Editing a nanobody against Listeria PqqD

The target is coenzyme PQQ synthesis protein D (PqqD) from Listeria, or possibly one domain of it: MWREKKVNLIDQIPVLKEKLQVIDEGKASFLVIERKNPIEKIAIRFFKQPAFRKINLDVEGAFILKRLDGIKNVAELEVDFNEAFGNDDGMSLARLVRFLQIVDSYGWLKWKNKPQN

The starting binder is a nanobody (VHH): EVQLVESGGGLVQAGGSLRLFCAASGFTFSDYIMSWLRQAPGKRREWVALILSDGRTLYADSVKDRFTISRDNAKNTVSLQMNSLKPEDTAIYFCARLGVDPENPFSFGTAYWGQGTQVTVSS

This is the structural model for those sequences.
């Protein structure tokens, strides 16, 4: 039970699940969701008609999703976000946390702890 | 429409305590992450703490273990208990939330905040 443990979200590493990719097409960015079923993947490949969904991303969303590769924790992602977009109103962490919660609510994230060496 | 009104600021001696309150109206309060930020003269606004809709909390390192954020969804309030205050905590404190775009739930949104409440910690 985790009641007495203070899990610090900022130290956890969000990872985008492998069935999802961020694709750029011209000036637009999309989150592409592959079909989960292995038989569907084989059928889609042989029929040259991918069965996937595309979700439009704004610049900030695309930036963050591209960095969910298992390397950076939330604190480090906020640093990268601030370098790219600034933090003039002090709300970048709240924005990042909310965004990650939304993506996680769809079941699209894994979470891991960074080894301390 | 959306209103956030901070209160509870004042002058306090170093080592003392103060409790800030934020009254919220014009939105479904229980659905939102609520944040406290502060701005000292001549400095940029900095994040202090946030509380998720499910009650989980995050704190800036500078206030960790001294400040406690909490929310009362029945009263539409968020509060900040500040203990062991230091002169460096002197600032205007703001309660804030993020906007939601129903057409794009993945958008990062704009921020809404109140007028702020002054906290002055004398040495």
């Amino acid at each position: 039970m985790w009641r007495e443990k203070k899990v610090n979200l900022i130290d956890q590493i969000p990872v985008l699940k492998e069935k999802l990719q961020v694709i750029d097409e011209g000036k637009a960015s999309f989150l592409v969701i592959e079909r989960k079923n292995p038989i569907e993947k084989i059928a889609i490949r042989f029929f040259k008609q991918p069965a996937f969904r595309k979700i439009n991303l704004d610049v900030e969303g695309a930036f963050i999703l591209k960095r969910l590769d298992g390397i950076k924790n939330v604190a480090e992602l906020e640093v990268d976000f601030n370098e790219a977009f600034g933090n003039d109103d002090g709300m970048s962490l709240a924005r990042l946390v909310r965004f990650l919660q939304i993506v996680d609510s769809y079941g699209w994230l894994k979470w891991k702890n960074k080894p301390q060496n | 429409e959306v209103q956030l009104v901070e209160s509870g600021g004042g002058l306090v001696q170093a080592g003392g305590s103060l409790r800030l309150f934020c009254a919220a109206s014009g939105f479904t309060f229980s659905d939102y992450i609520m944040s406290w930020l502060r701005q000292a003269p001549g400095k940029r606004r900095e994040w202090v703490a946030l509380i998720l809709s499910d009650g989980r909390t995050l704190y800036a390192d500078s206030v960790k273990d001294r400040f406690t954020i909490s929310r009362d969804n029945a009263k539409n309030t968020v509060s900040l208990q500040m203990n062991s205050l230091k002169p460096e905590d002197t600032a205007i404190y703001f309660c804030a939330r993020l906007g939601v775009d129903p057409e794009n739930p993945f958008s990062f949104g704009t921020a809404y905040w109140g007028q702020g409440t002054q906290v002055t910690v004398s040495s």

The site is largely helical. Target Met91 lies against binder Ser35, Leu37, Ala96, Leu98 and Ala111. A hydrophobic patch that includes target Phe99, Ile102, Tyr106 and Trp108 receives Phe106 of the binder's CDR3 loop. The target also presents charged side chains, among them Asp58, Glu60, Asp89, Arg95 and Arg98. Numbering runs sequentially along each chain and follows no antibody scheme. Every structure and every effect on binding here is computed by structure prediction, not measured.

1. Binder Ala111, in CDR3, rests against target Met91. Does p.Ala111Glu cost us anything in binding? Yes, predicted binding falls sharply, and the starting sequence remains the working design. The candidate cannot be placed reliably on the target, so there are no new contacts to read. A longer, charged side chain probably fits poorly beside the nonpolar methionine, and nearby target Asp89 may repel it.

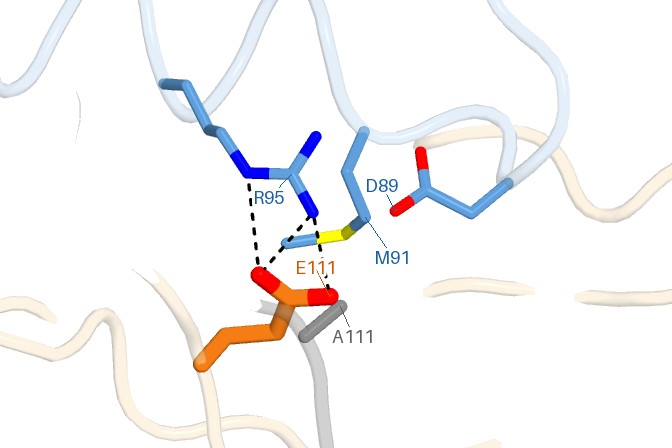
The p.Ala111Glu edit, with the old side chain in gray, the new one in orange, and target Asp89, Met91 and Arg95 in blue. The close-ups each come from a single predicted structure, whose polar contacts are dashed; the text counts only contacts that most of the models share.

2. Binder Phe108, in CDR3, contacts target Glu60, Gly61, Phe81, Arg95 and Phe99, and makes backbone hydrogen bonds with target Asp58 and Arg98. How does p.Phe108Pro change affinity? It is predicted to leave it about the same, and the edit is not kept. Proline retains the contacts with target Glu60 and Arg95 and the bond to Arg98 but gives up the rest, which suggests that the aromatic ring contributes less than its many neighbours imply.

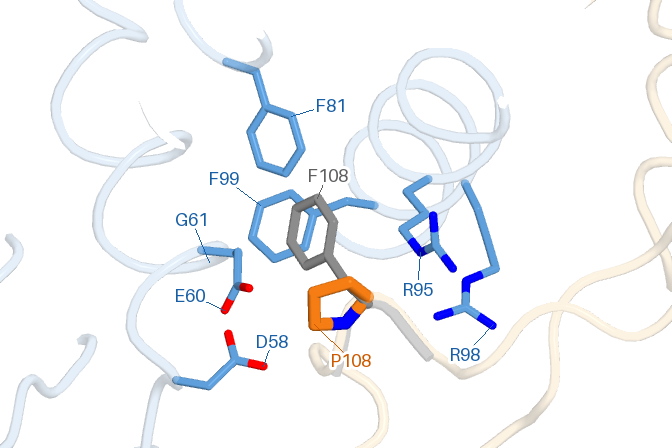
The p.Phe108Pro edit among target Asp58, Glu60, Phe81, Arg95, Arg98 and Phe99.

3. Binder Pro102, in CDR3, has no consistent contact with the target. Is binding up, down or flat after p.Pro102Glu? Up, by prediction, and this candidate becomes the working design. Glutamate makes no lasting contact either, so the contacts do not explain the gain. Removing proline's backbone restraint might let the loop settle better, or the negative charge might attract the target's arginines from a distance.

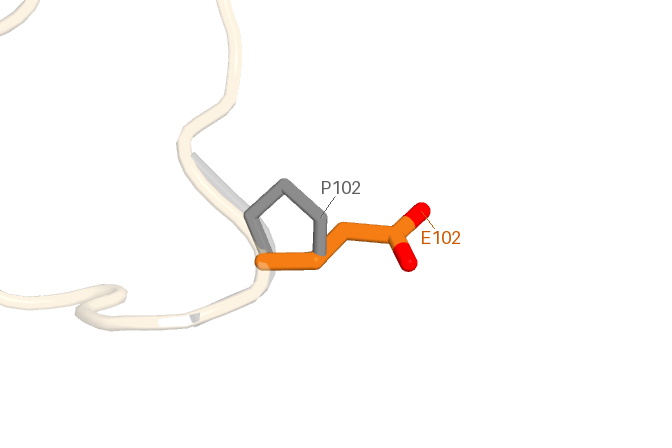
The p.Pro102Glu edit, with no target residue near enough to draw.

4. Binder Ile33, in CDR1, lies against target Val97 and Arg98, while binder Thr110, in CDR3, grazes target Arg95. In which direction does p.Ile33Met/p.Thr110Ser push binding? Nowhere; modelled binding stays about level, and the working design stands. Methionine adds target Ala94 to the old contacts, serine still brushes Arg95, and binder Leu58 loses touch with target Ile10. These conservative edits may each be neutral, or their effects may cancel.

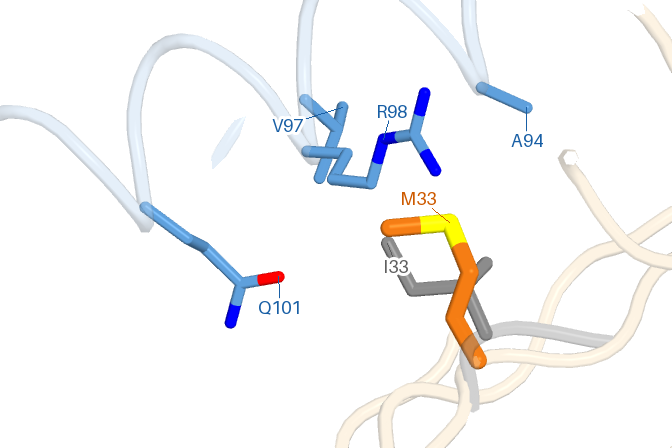
The p.Ile33Met edit beside target Ala94, Val97, Arg98 and Gln101.

5. In CDR3, binder Gly99 makes a backbone hydrogen bond with target Arg98. Binder Phe108 now makes such bonds with target Asp58 and Arg95, and touches Glu60, Gly61, Phe81, Arg95 and Phe99. Does p.Gly99Gln/p.Phe108Met cost us anything? No, it gains predicted binding, and both edits enter the working design. Glutamine has no stable target contact, while methionine settles against target Glu60, Ile64, Arg95 and Phe99. Target Arg98 gains a contact with binder Val100 and a backbone hydrogen bond with binder Pro105, and binder Ala111 reaches target Asp89. The loop seems to reseat, perhaps helped by methionine's flexible, nonpolar chain, but neither edit can take the credit alone.

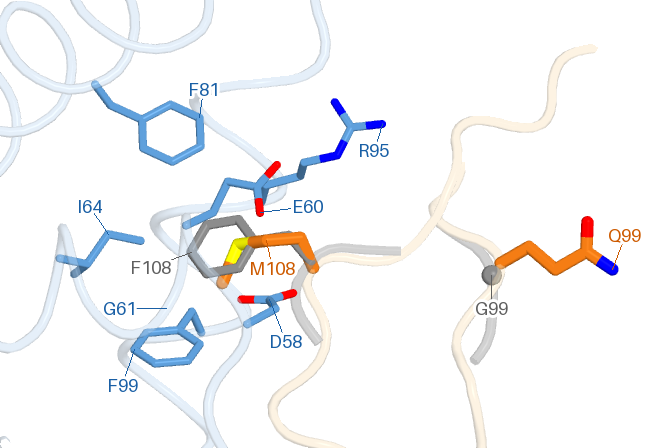
The p.Gly99Gln/p.Phe108Met edits with target Asp58, Glu60, Ile64, Phe81, Arg95 and Phe99.

6. Binder Met108 sits among target Glu60, Ile64, Arg95 and Phe99. How does p.Met108His change affinity? It is expected to lower it, so methionine stays. Histidine hydrogen-bonds to target Asp58, makes backbone bonds with Asp58 and Arg95, and still touches Glu60 and Arg95. It no longer reaches Ile64 or Phe99, and binder Ala111 leaves target Asp89. The new bonds probably fail to repay the cost of taking a polar ring out of water into a partly hydrophobic site.

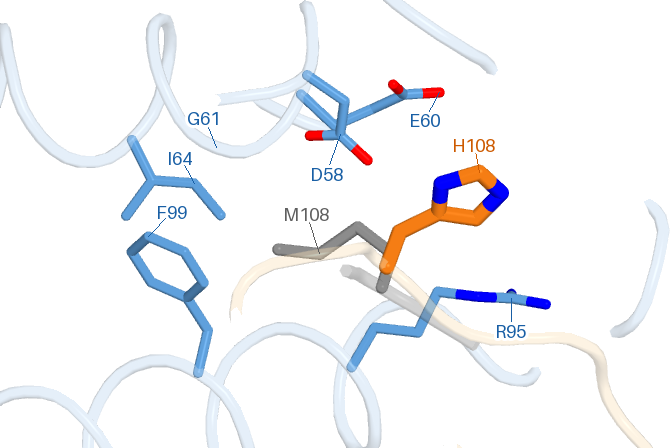
The p.Met108His edit near target Asp58, Glu60, Ile64, Arg95 and Phe99.

7. Binder Gly109, in CDR3, holds target Arg95 through a backbone hydrogen bond. Is binding up, down or flat after p.Gly109Met? Far down in the prediction, and the edit is dropped. Methionine keeps the bond and adds packing with target Arg95, Arg98 and Phe99. However, binder Val100 and Pro105 both lose their hold on target Arg98, and binder Leu58 parts from target Leu9. A bulky residue in place of glycine likely wedges the loop out of position or restricts a bend it needs.

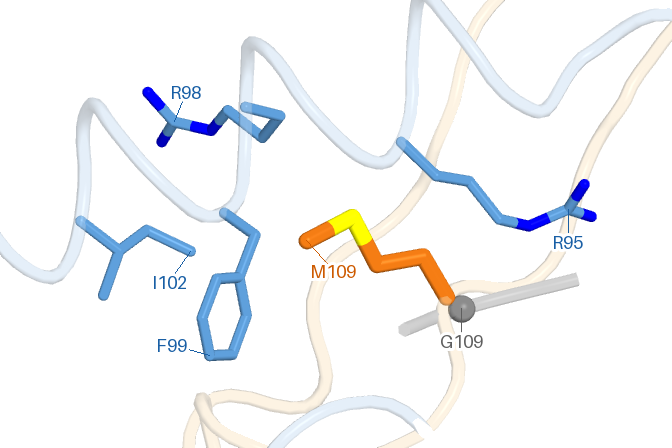
The p.Gly109Met edit with target Arg95, Arg98, Phe99 and Ile102.

8. Binder Arg97, at the base of CDR3, only skims target Met91. In which direction does p.Arg97Gln push binding? Neither way to any clear degree, as computed, so the working design is unchanged. Glutamine skims the same residue, while binder Gly109 loses its bond to target Arg95 and binder Ala111 its contact with target Asp89. The positive charge at this position appears to matter little.

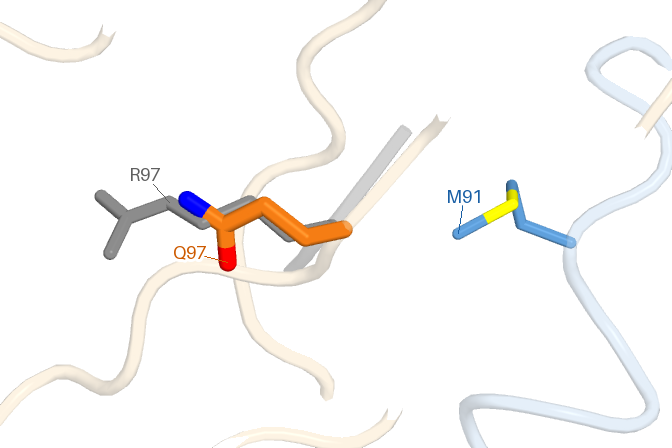
The p.Arg97Gln edit next to target Met91.

9. Binder Met108 touches both charged target residues (Glu60, Arg95) and nonpolar ones (Ile64, Phe99). Does p.Met108Glu cost us anything? Yes, the predicted loss is large, and the candidate is set aside. Glutamate contacts target Arg95 and makes a backbone bond with it, but brings its negative charge close to target Glu60. Binder Pro105 gains a contact with target Ile102, yet both it and binder Ser107 lose their backbone bonds to target Arg98, and binder Ala111 leaves target Asp89. Repulsion and partial burial of a charge probably unsettle the loop.

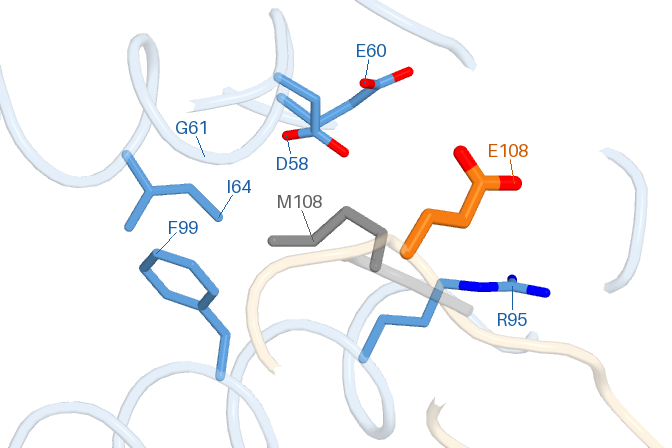
The p.Met108Glu edit among target Asp58, Glu60, Ile64, Arg95 and Phe99.

10. Binder Ala111 lies against target Asp89 and Met91 in the working design. How does p.Ala111Trp change affinity? It lowers the computed affinity greatly, and alanine is retained. No dependable bound arrangement emerges. Since glutamate and tryptophan both fare badly here despite their different chemistry, lack of room is the simplest inference.

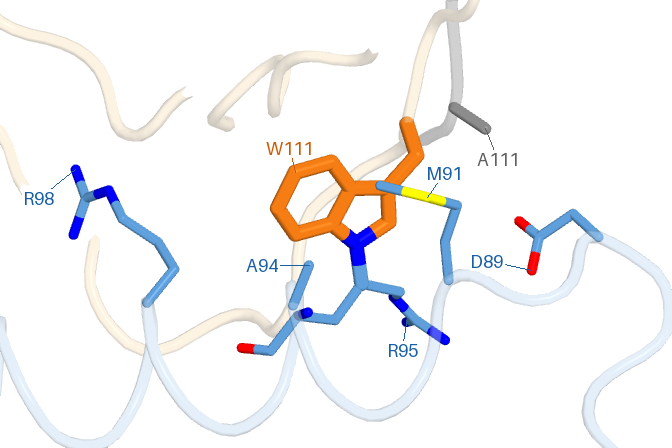
The p.Ala111Trp edit with target Asp89, Met91, Ala94, Arg95 and Arg98.

11. Binder Ala96, at the start of CDR3, also meets target Met91. Is binding up, down or flat after p.Ala96Met? Steeply down, the model predicts, and the working design stands. How the candidate would sit on the target is uncertain. Alanine plausibly forms the floor of a hollow for target Met91, which a longer side chain would fill.

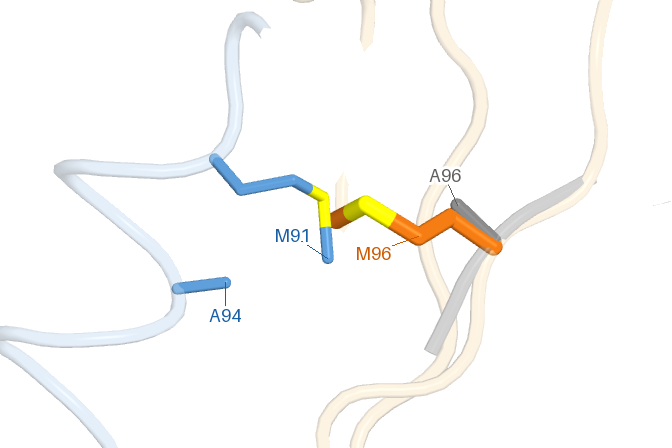
The p.Ala96Met candidate laid onto the earlier design's pose, with target Met91 and Ala94.

12. Binder Pro105, in CDR3, makes a backbone hydrogen bond with target Arg98. In which direction does p.Pro105Val push binding? Predicted binding stays roughly put, and the edit is not adopted. Valine keeps the bond, as suits an interaction made by the main chain, and adds a contact with target Ile102, while binder Leu58 loses target Leu9. The small gain and loss in packing may offset each other.

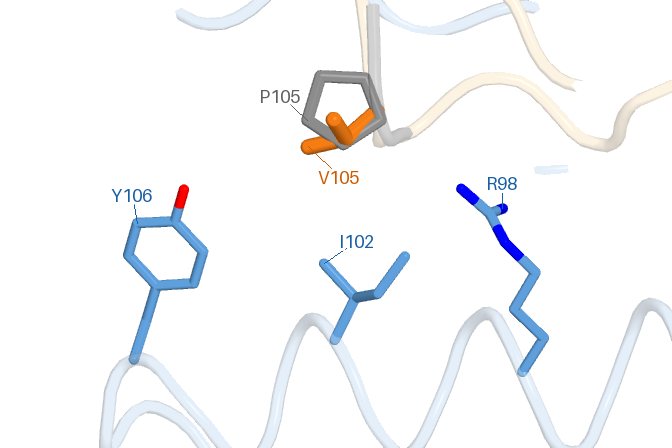
The p.Pro105Val edit beside target Arg98, Ile102 and Tyr106.

13. Binder Leu58, in CDR2, nestles against target Leu9 and Leu93, and binder Asn104, in CDR3, just reaches target Asn56. Does p.Leu58Phe/p.Asn104Tyr cost us anything? Yes, a great deal of modelled binding, and neither edit is kept. The complex is too uncertain to show new contacts. Either aromatic ring might crowd the interface or alter a loop, and the pair does not reveal which is responsible.

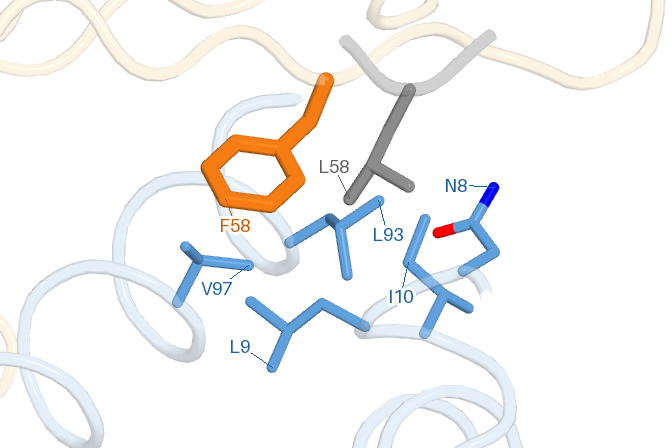
The p.Leu58Phe edit with target Asn8, Leu9, Ile10, Leu93 and Val97.

14. Binder Val100, in CDR3, leans on target Arg98, and binder Met108 on target Glu60, Ile64, Arg95 and Phe99. How does p.Val100Glu/p.Met108Arg change affinity? It is predicted to lower it, so the working design stays. Two salt bridges do form, binder Glu100 with target Arg98 and binder Arg108 with target Glu60, and the new arginine makes backbone bonds with target Asp58 and Arg95. But it also lies near the like charge of Arg95, while binder Gly109 loses its bond to that residue and binder Ala111 leaves target Asp89. Repulsion and the cost of stripping water from charges may outweigh the bridges, though the two edits cannot be separated.

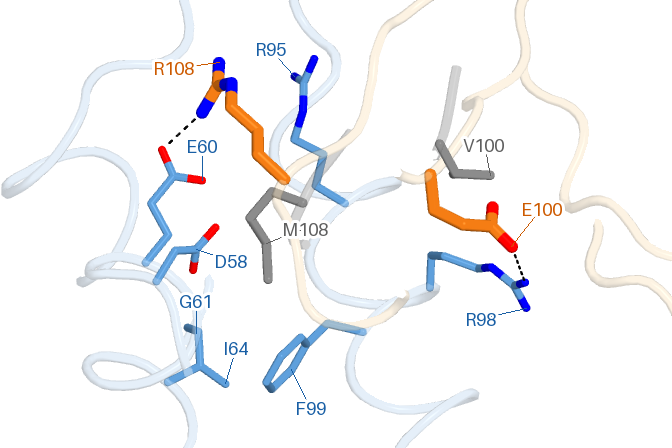
The p.Val100Glu/p.Met108Arg edits with target Asp58, Glu60, Ile64, Arg95, Arg98 and Phe99.

15. Again, binder Val100 touches target Arg98, and binder Met108 spans target Glu60, Ile64, Arg95 and Phe99. Is binding up, down or flat after p.Val100Leu/p.Met108Pro? Down, as modelled, and both edits are dropped. Leucine maintains the Arg98 contact, while proline reaches only Glu60 and Arg95. Proline is neutral in place of phenylalanine in candidate 2, so it may simply fall short of methionine or suit the reseated loop less well. The larger leucine could also be at fault.

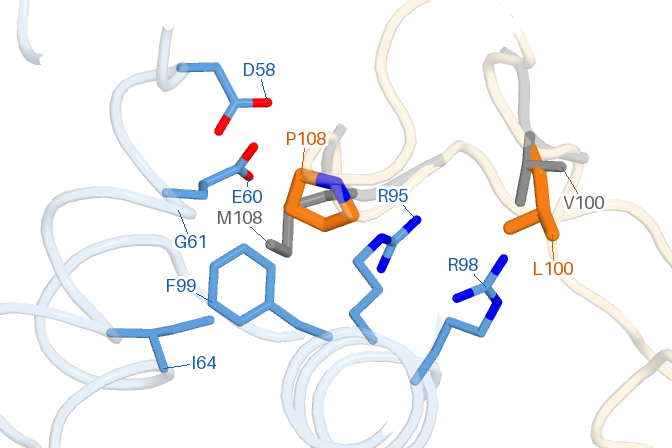
The p.Val100Leu/p.Met108Pro edits with target Glu60, Ile64, Arg95, Arg98 and Phe99.

16. Binder Leu52, in CDR2, covers target Val97 and Gln101. In which direction does p.Leu52Thr push binding? Nowhere much; expected binding is about the same, and leucine remains. The shorter, more polar threonine makes only glancing contact with both residues, which suggests that close packing here adds little.

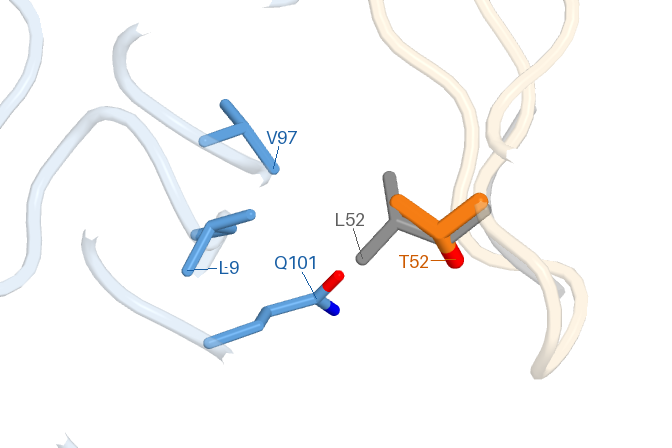
The p.Leu52Thr edit near target Leu9, Val97 and Gln101.

17. Binder Met108 contacts target Glu60, Ile64, Arg95 and Phe99. Does p.Met108Val cost us anything? There is no clear cost; predicted binding holds, though the working design keeps methionine. Valine touches target Glu60 and Arg95 and makes a backbone bond with target Asp58. In the binder's framework, Arg45 gains a contact with target Asp89 and Trp47 with target Gly90, while binder Leu58 loses target Leu9. Reaching target Ile64 and Phe99 thus seems optional, so polarity is a likelier explanation than lost reach for the histidine and glutamate results.

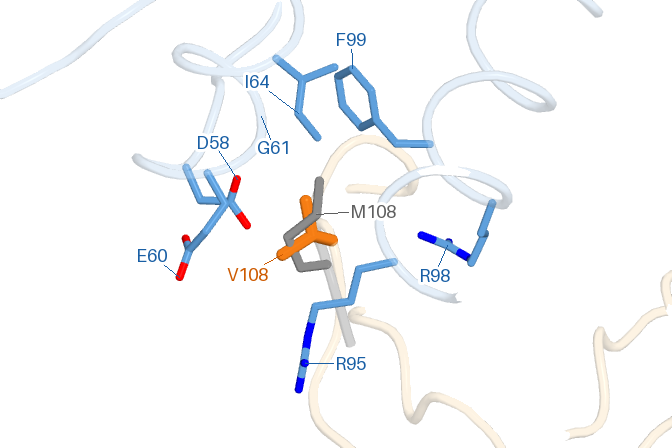
The p.Met108Val edit among target Asp58, Glu60, Ile64, Arg95 and Phe99.

The best design overall is candidate 5, which carries p.Gly99Gln/p.Pro102Glu/p.Phe108Met. It is predicted to bind far better than the starting nanobody, with moderate confidence in the modelled interface.

Its sequence is: EVQLVESGGGLVQAGGSLRLFCAASGFTFSDYIMSWLRQAPGKRREWVALILSDGRTLYADSVKDRFTISRDNAKNTVSLQMNSLKPEDTAIYFCARLQVDEENPFSMGTAYWGQGTQVTVSS

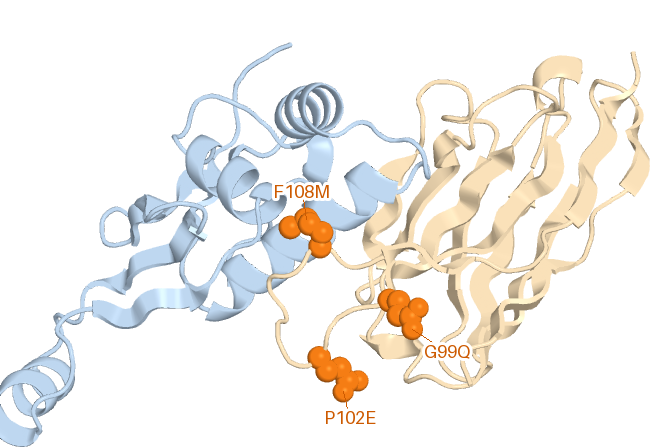
The whole final complex, with the target in pale blue, the binder in pale orange and the side chains that differ from the start as orange spheres.

What does this target want from a binder? The predictions favour a nonpolar hollow for target Met91, lined by binder Leu37 and Leu98 and kept open by the small Ala96 and Ala111. Binder Phe106 covers the target's hydrophobic patch around Phe99, Ile102 and Tyr106, and binder Trp47, Leu50 and Leu58 surround target Leu93. The roles of these leucines and aromatics rest on modelled contacts, since none is edited alone.

Along the binder's CDR3, the predictions favour glycine at 109 and a loop shape that offers backbone hydrogen bonds to target Arg95 and Arg98. Binder position 108 does best with a nonpolar side chain, methionine or about equally valine, in a loop that also carries Gln99. Glutamate is preferred to proline at binder position 102, for reasons the contacts do not show, while positions 33, 52, 97, 105 and 110 tolerate the substitutions tried.

The predictions argue against bulk at binder positions 96, 109 and 111, against polar or charged side chains at 108, and against adding aromatics at 58 and 104 together. They also give no reason to pursue an extra hydrogen bond or salt bridge at the expense of the loop's fit.